# Side-chain swaps in a minibinder against a DUF452 family protein

The target was a DUF452 family protein from Bacteroidales, possibly a single domain of it. Its site combined a helical surface of aliphatic and basic side chains with neighboring loops rich in polar groups.

Target sequence: MRIEWLNKKGSDRVIVFFHGWGMDAAGVSHLQIEDDVLMCYDYRSLDFAFPDLGYYRCIYVVAWSMGVWAADRVISRLEMKPERCVALNGTTRPVDDEYGIPVKIYELTEKGMNERGREKFFLRMLDGADECRKFSGQKPNRGIEEVCEELCRIRELCSGVKGKLNWDKSYISEKDSVFPAQNQLNWCKKEGIPAVSLPGGHYPFYRFRSWREILEK

Starting binder, 92 residues: MDRRDDRRDRDRSSDDDDDFSAYFEFFKRFYRLADEFMRAGDPRASRRGFQRDQQEFEQERRRNSDFDDIDLEMMQALLQAARRNLRRAASS

This is the structural model for those sequences.
Amino acid sequence: MRIEWLNKKGSDRVIVFFHGWGMDAAGVSHLQIEDDVLMCYDYRSLDFAFPDLGYYRCIYVVAWSMGVWAADRVISRLEMKPERCVALNGTTRPVDDEYGIPVKIYELTEKGMNERGREKFFLRMLDGADECRKFSGQKPNRGIEEVCEELCRIRELCSGVKGKLNWDKSYISEKDSVFPAQNQLNWCKKEGIPAVSLPGGHYPFYRFRSWREILEK
Amino acid sequence: MDRRDDRRDRDRSSDDDDDFSAYFEFFKRFYRLADEFMRAGDPRASRRGFQRDQQEFEQERRRNSDFDDIDLEMMQALLQAARRNLRRAASS
Repeated sequence: MRIEWLNKKGSDRVIVFFHGWGMDAAGVSHLQIEDDVLMCYDYRSLDFAFPDLGYYRCIYVVAWSMGVWAADRVISRLEMKPERCVALNGTTRPVDDEYGIPVKIYELTEKGMNERGREKFFLRMLDGADECRKFSGQKPNRGIEEVCEELCRIRELCSGVKGKLNWDKSYISEKDSVFPAQNQLNWCKKEGIPAVSLPGGHYPFYRFRSWREILEK
Repeated sequence: MDRRDDRRDRDRSSDDDDDFSAYFEFFKRFYRLADEFMRAGDPRASRRGFQRDQQEFEQERRRNSDFDDIDLEMMQALLQAARRNLRRAASS
């Protein structure tokens, strides 16, 4: 797993952000940053080298899509207790017919993943032509072979182990065509997680102006 | 000014945009159908919509080389996921 500071200005608060598959810093570059933000991405491995977070008075977790599963695994191994954990359009069982991306849909995403398949995926995750235009300037700078390997490795790593992370809420986009909204709701009901509905599709970050808004909205 | 002067060949350079737009509209239509099926809880209300949209997708797949068998299989898998959720709701 790769780890990158999006902002390190010595705030007493840090947001640990777990990104989705195939993404990098570009996909969230429009969000206003008032706190320190540490981005976790690239789930070809969940091995990590976290910086010492002991300075911070408050630690928050924000996780999108596959990042929800990754956060559950990684944060549980750190034995830290975040002040607040917020999920967006994801579950801790990300490849699952009831609680995740259906197994067949995941297999088809893997089989079809090449440069063109990645562009089709971006179209599926976005809501309308306006979002597609905005996102064209925020596309990730990751090679196709790397992101194909990431899809395969996530499936291999998904089996069996539930983390200890408690989620304070989950945002669920009404038109999520990548991670079915009903499967996310099934997970929230099973785990006792408050669900908050969002308009739009799988990519939720045009609904927010800032990282703080994700935590507080 | 004559609007025919706006008939410049900009459309020739936008073929990739047209292909993505067609693909995007098919997946959006498909998701609306699946979402209606799940929200309505009434399979009769959505059944004729499913049939018509599936036929339209098949016709566009034959006309658009950017659509392939994986796209069709994914649309079918998403419909089956929606049906599964409806069956769970009806049995609870």

All structures and binding outcomes here were predicted by computation, not measured in an experiment.

In the starting model, binder helix 1 ran from target L123 to Q182, and helix 3 lay along target I105 and L108. Binder D66, D68 and D71 formed salt bridges with target R116 or K120. Each step altered the working design, meaning the best binder so far, and was compared with it.

## 1. Position 74

Swapping M to F at position 74, in helix 3, left computed binding about level. The ring kept methionine's contacts with target L108 and R124 and added I105, so the site appeared to accept the bulk without rewarding it. The swap was not kept.

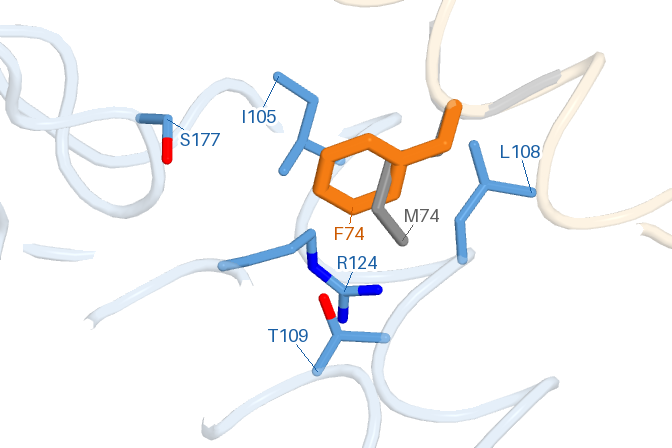
M to F at position 74, with the old side chain in gray, the new in orange, and target residues including I105, L108 and R124 in blue. In every panel, a dashed line is a polar contact in that particular model; a bond that most other predictions lack is treated as absent in the text.

## 2. Positions 20, 23 and 77

Together, F to H at position 20, Y to S at position 23 and A to D at position 77 were strongly disfavored by the calculation. Both helix 1 aromatics had covered target L123, and the alanine had rested on target K104. The variant could not be placed reliably. Loss of nonpolar surface was a plausible cause, but no single swap could be blamed.

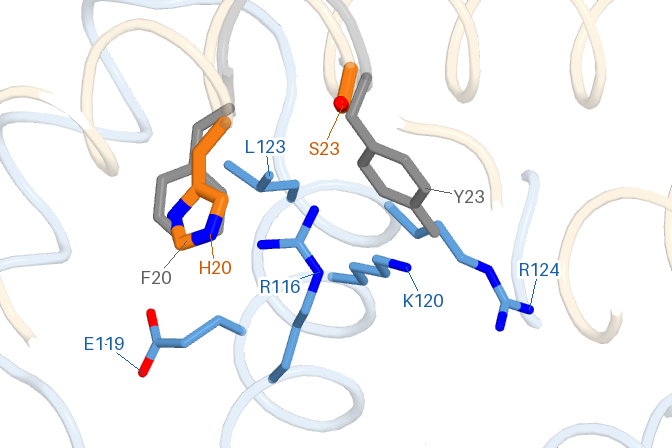
F to H at position 20 and Y to S at position 23, near target E119, K120 and L123.

## 3. Position 34

With A to Y at position 34, in helix 1, computed binding went up. Alanine had made no consistent contact, whereas tyrosine lay against target P180 and N183 and hydrogen-bonded to N183 and the D97 backbone. A ring tipped with a hydroxyl probably suited this partly polar surface, although the binder also shifted, changing contacts elsewhere. This became the working design.

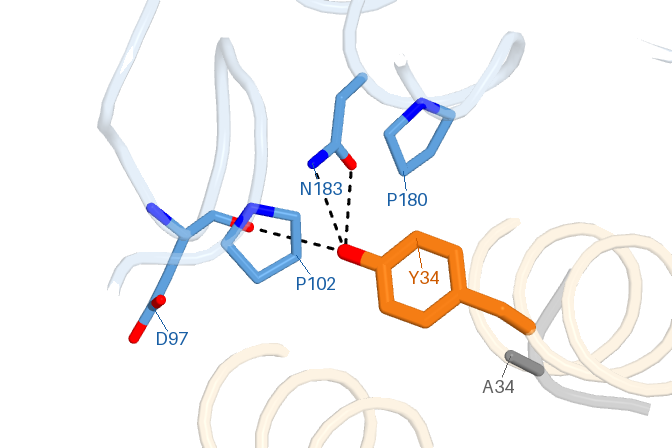
A to Y at position 34 near target D97, P180 and N183, with the old binder overlaid on the new pose.

## 4. Positions 17, 24 and 85

The combination of D to S at position 17, F to I at position 24 and N to V at position 85 was superior by the score. In helix 1, residue 17 had no lasting contact in either form, and residue 24 moved from target L126, D127 and G128 onto L123. In helix 3, residue 85 traded a hydrogen bond to the target D97 backbone for packing against D97 and E98. The branched side chains may have fitted better, but the contributions could not be separated. All three were carried forward.

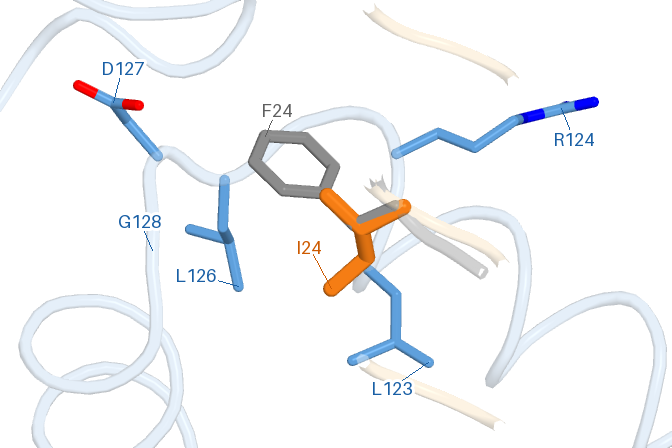
F to I at position 24, beside target L123, L126, D127 and G128.

## 5. Position 31

Computed binding went down after Y to R at position 31, in helix 1. Tyrosine had covered target S177, V178 and P180 and hydrogen-bonded to the V178 backbone. Arginine met only target K175 and S177, suggesting that this loop preferred a ring to a flexible, positively charged chain.

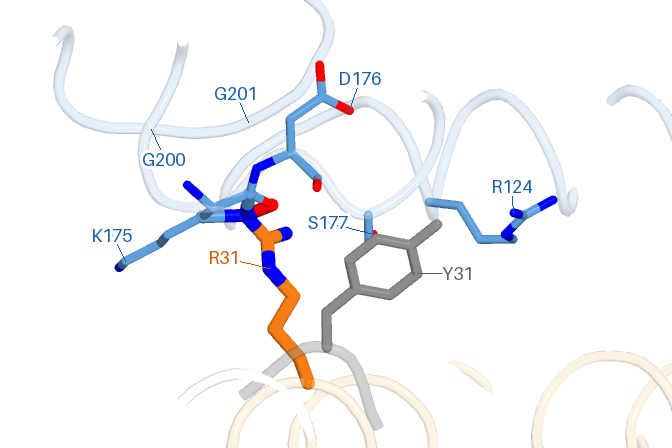
Y to R at position 31 near target K175, D176 and S177, with the old binder overlaid on the new pose.

## 6. Position 67

F to W at position 67, in a binder loop, proved inferior by the score. Phenylalanine had only grazed target K120, and tryptophan found no stable partner, so local contacts explained little. Binder Y34 lost contacts with target D97 and N183, hinting at an indirect effect.

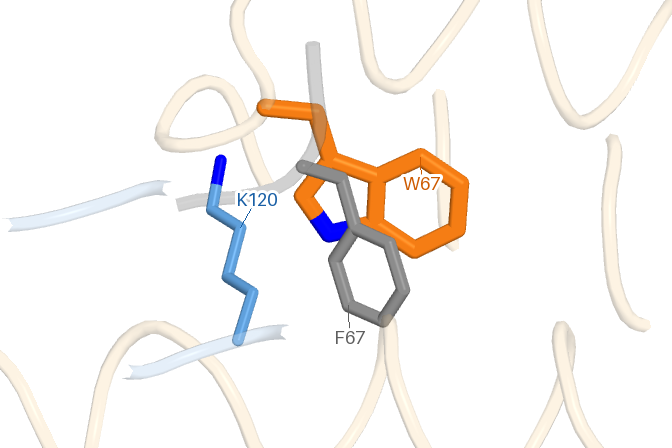
F to W at position 67, near target K120.

## 7. Position 35

D to L at position 35, in helix 1, sent computed binding sharply down. Aspartate had sat against target Q182 and hydrogen-bonded to its backbone. Leucine, whose side chain cannot form that bond, merely brushed target E174 and A181. Neighboring binder Y34 also lost its bond to target D97, which may have added to the cost.

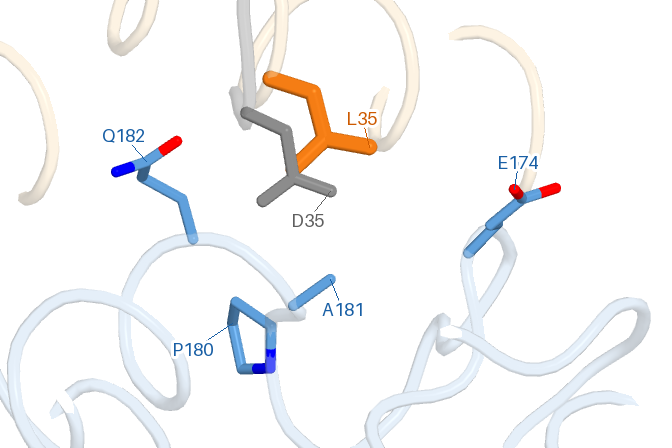
D to L at position 35, with target E174, A181 and Q182.

## 8. Position 35

The calculation disfavored D to K at position 35, though less severely than leucine. Lysine gave up the bond to target Q182 for marginal contact with E174, and binder Y31 slipped off target V178 and P180. Both replacements pointed to a need for a hydrogen-bond acceptor here.

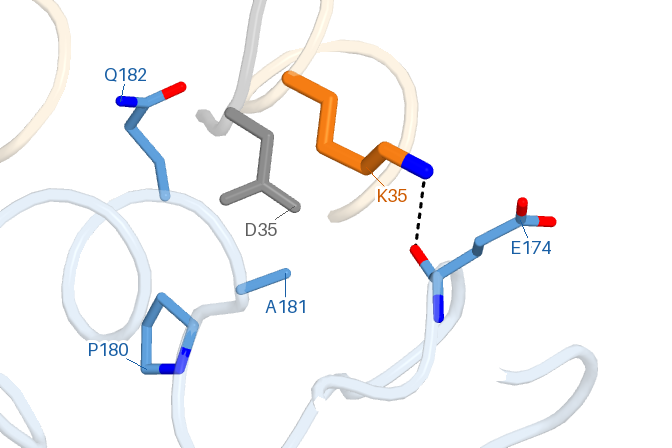
D to K at position 35, with target E174, P180 and Q182.

## 9. Position 77

A to P at position 77 was inferior by the score. Alanine had touched target K104 and I105, while proline kept only K104. Proline also lacks the amide hydrogen that a helix needs, so it may have strained helix 3.

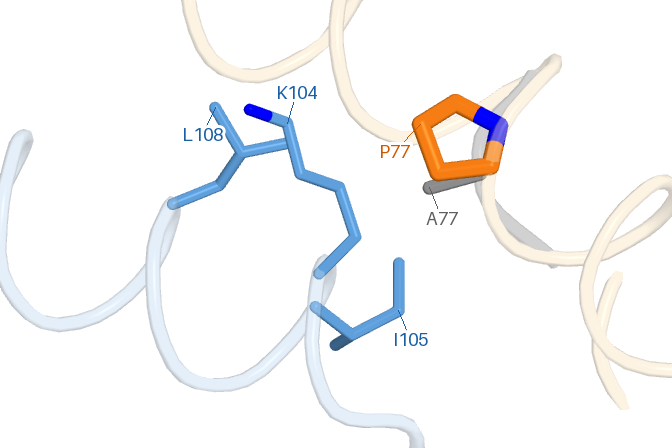
A to P at position 77, facing target K104, I105 and L108.

## 10. Positions 27, 35 and 74

Combining F to N at position 27, D to N at position 35 and M to E at position 74 made little difference to computed binding. Residue 27 still met target R124, and residue 35 kept its bond to the target Q182 backbone, consistent with an acceptor being sufficient. Residue 74 retained target I105 and L108, lost T109 and formed a salt bridge with R124. Gains and losses might have cancelled, and the working design stayed as it was.

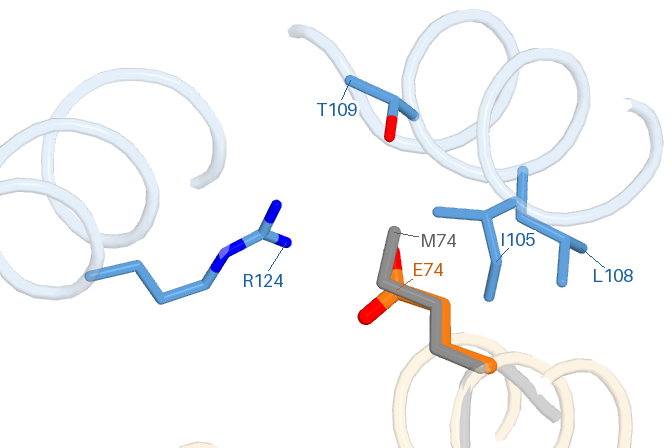
M to E at position 74, among target I105, L108, T109 and R124.

## 11. Position 20

F to I at position 20, in helix 1, was favored by the calculation. Both side chains rested on target L123, so the contacts did not explain the gain, though a smaller aliphatic group may have fitted the leucine more closely. The swap entered the working design.

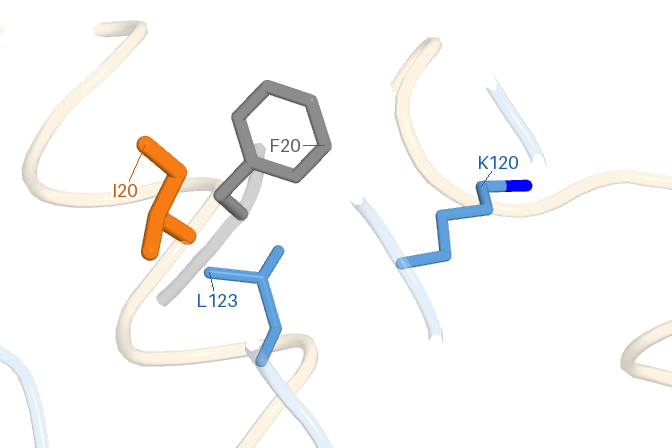
F to I at position 20, beside target K120 and L123.

## 12. Position 81

A to V at position 81, in helix 3, scored on a par with the working design and was not retained. Valine kept alanine's contact with target P102 and reached D97, but binder A77 lost target I105, possibly offsetting any benefit.

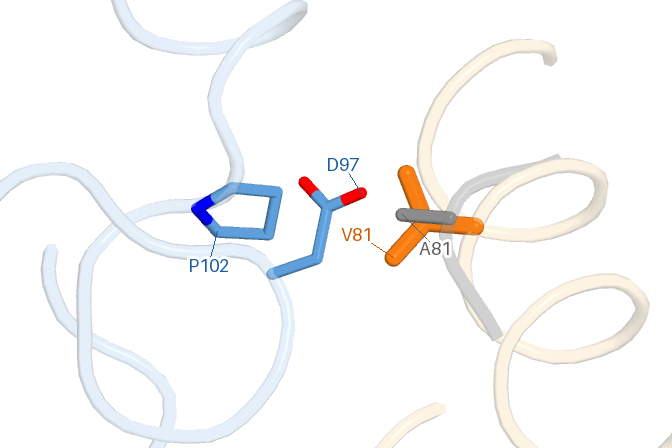
A to V at position 81, near target D97 and P102.

## 13. Positions 24, 26 and 38

Computed binding went down steeply with I to V at position 24, F to I at position 26 and M to S at position 38, all in helix 1. Residue 24 kept target L123 but exchanged G128 for R124, residue 26 remained off the interface, and residue 38 stayed on target Q182. The binder shifted, and its Y23 lost its hold on target L123 and R124. The smaller side chains may have reseated the helix, but their separate effects were unknown.

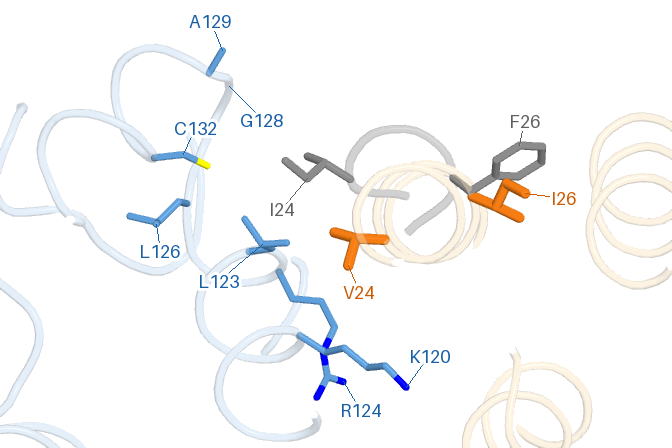
I to V at position 24 and F to I at position 26, with target L123, R124 and G128.

## 14. Position 39

After R to Q at position 39, in helix 1, computed binding was essentially unchanged. Either side chain only skimmed target Q182, suggesting that the charge mattered little at this edge. Arginine was retained.

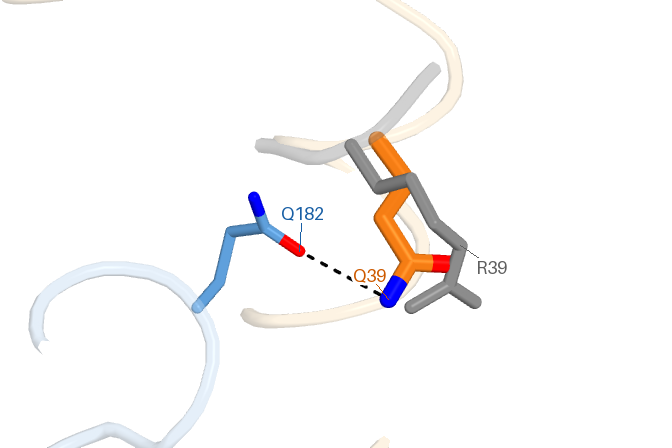
R to Q at position 39, near target Q182.

## 15. Position 81

A to R at position 81 was far inferior by the score. Arginine left target P102 to lie against D97 and bond to its backbone, while binder Y23 lost its hydrogen bond to target R124. Since valine had been tolerated, the long, charged chain probably disturbed the fit more than its new bond could repay.

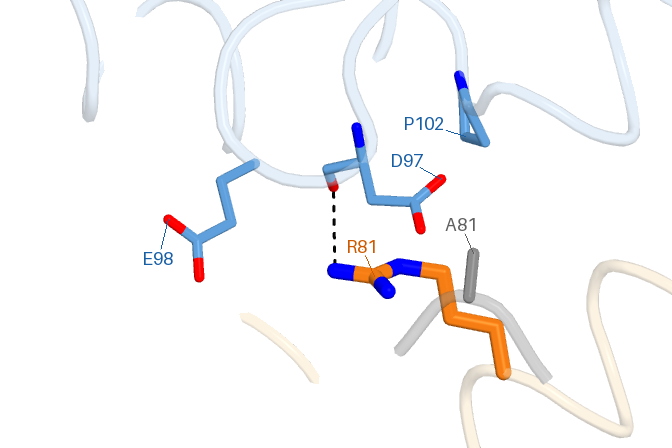
A to R at position 81, with target D97, E98 and P102.

## 16. Positions 31, 39 and 71

Y to K at position 31, R to H at position 39 and D to Q at position 71 were, as a set, heavily disfavored by the calculation. No dependable binding arrangement emerged. The swaps removed both the ring covering target S177, V178 and P180 and a charge paired with target K120. Either loss could have contributed.

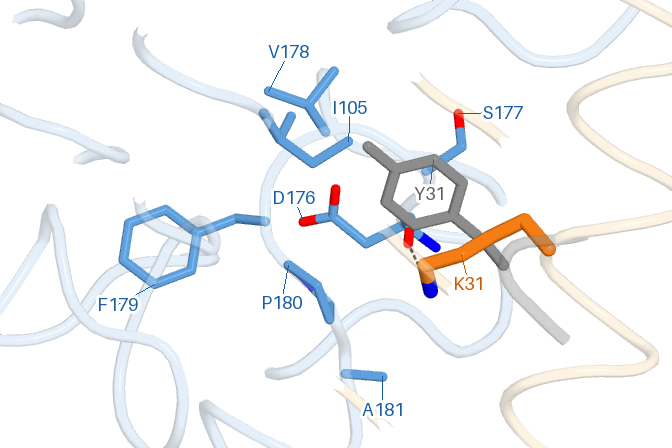
Y to K at position 31, with target S177, V178 and P180.

## The final design and what the predictions favored

The best design was that of step 11, far superior to the start by the score and with a confidently predicted interface. Its new residues were S17, I20, I24, Y34 and V85.

Final binder: MDRRDDRRDRDRSSDDSDDISAYIEFFKRFYRLYDEFMRAGDPRASRRGFQRDQQEFEQERRRNSDFDDIDLEMMQALLQAARRVLRRAASS

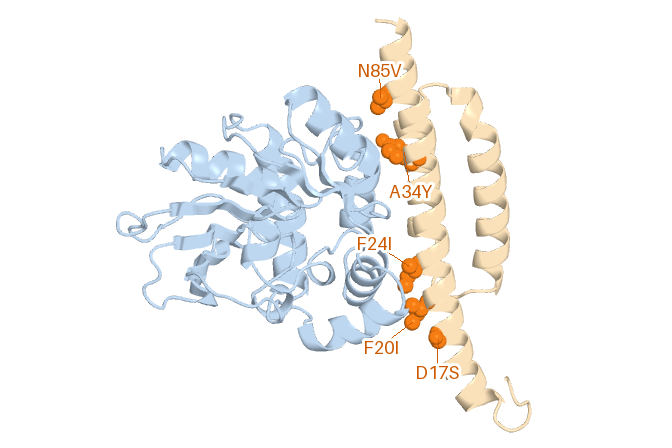
The final complex, with the target in pale blue, the binder in pale orange and side chains that differ from the start as orange spheres.

Against the target's loops and the adjoining Q182 and N183, the predictions favored tyrosines at binder positions 31 and 34 and a short hydrogen-bond acceptor at 35. Around target L123, they favored nonpolar cover from binder I20, Y23 and I24, although only I20 was tested alone.

Along helix 3, the favored design set binder I70, M74, A77 and L78 against the surface around target I105 and L108, with some latitude at position 74 and room for alanine or valine at 81. Acidic binder residues 66, 68, 71 and 73 matched target R116, K120 and K111, though their individual worth was not isolated.

The predictions argued against arginine at binder position 31 or 81, leucine or lysine at 35, tryptophan at 67 and proline at 77, and against shrinking residues 24, 26 and 38 together.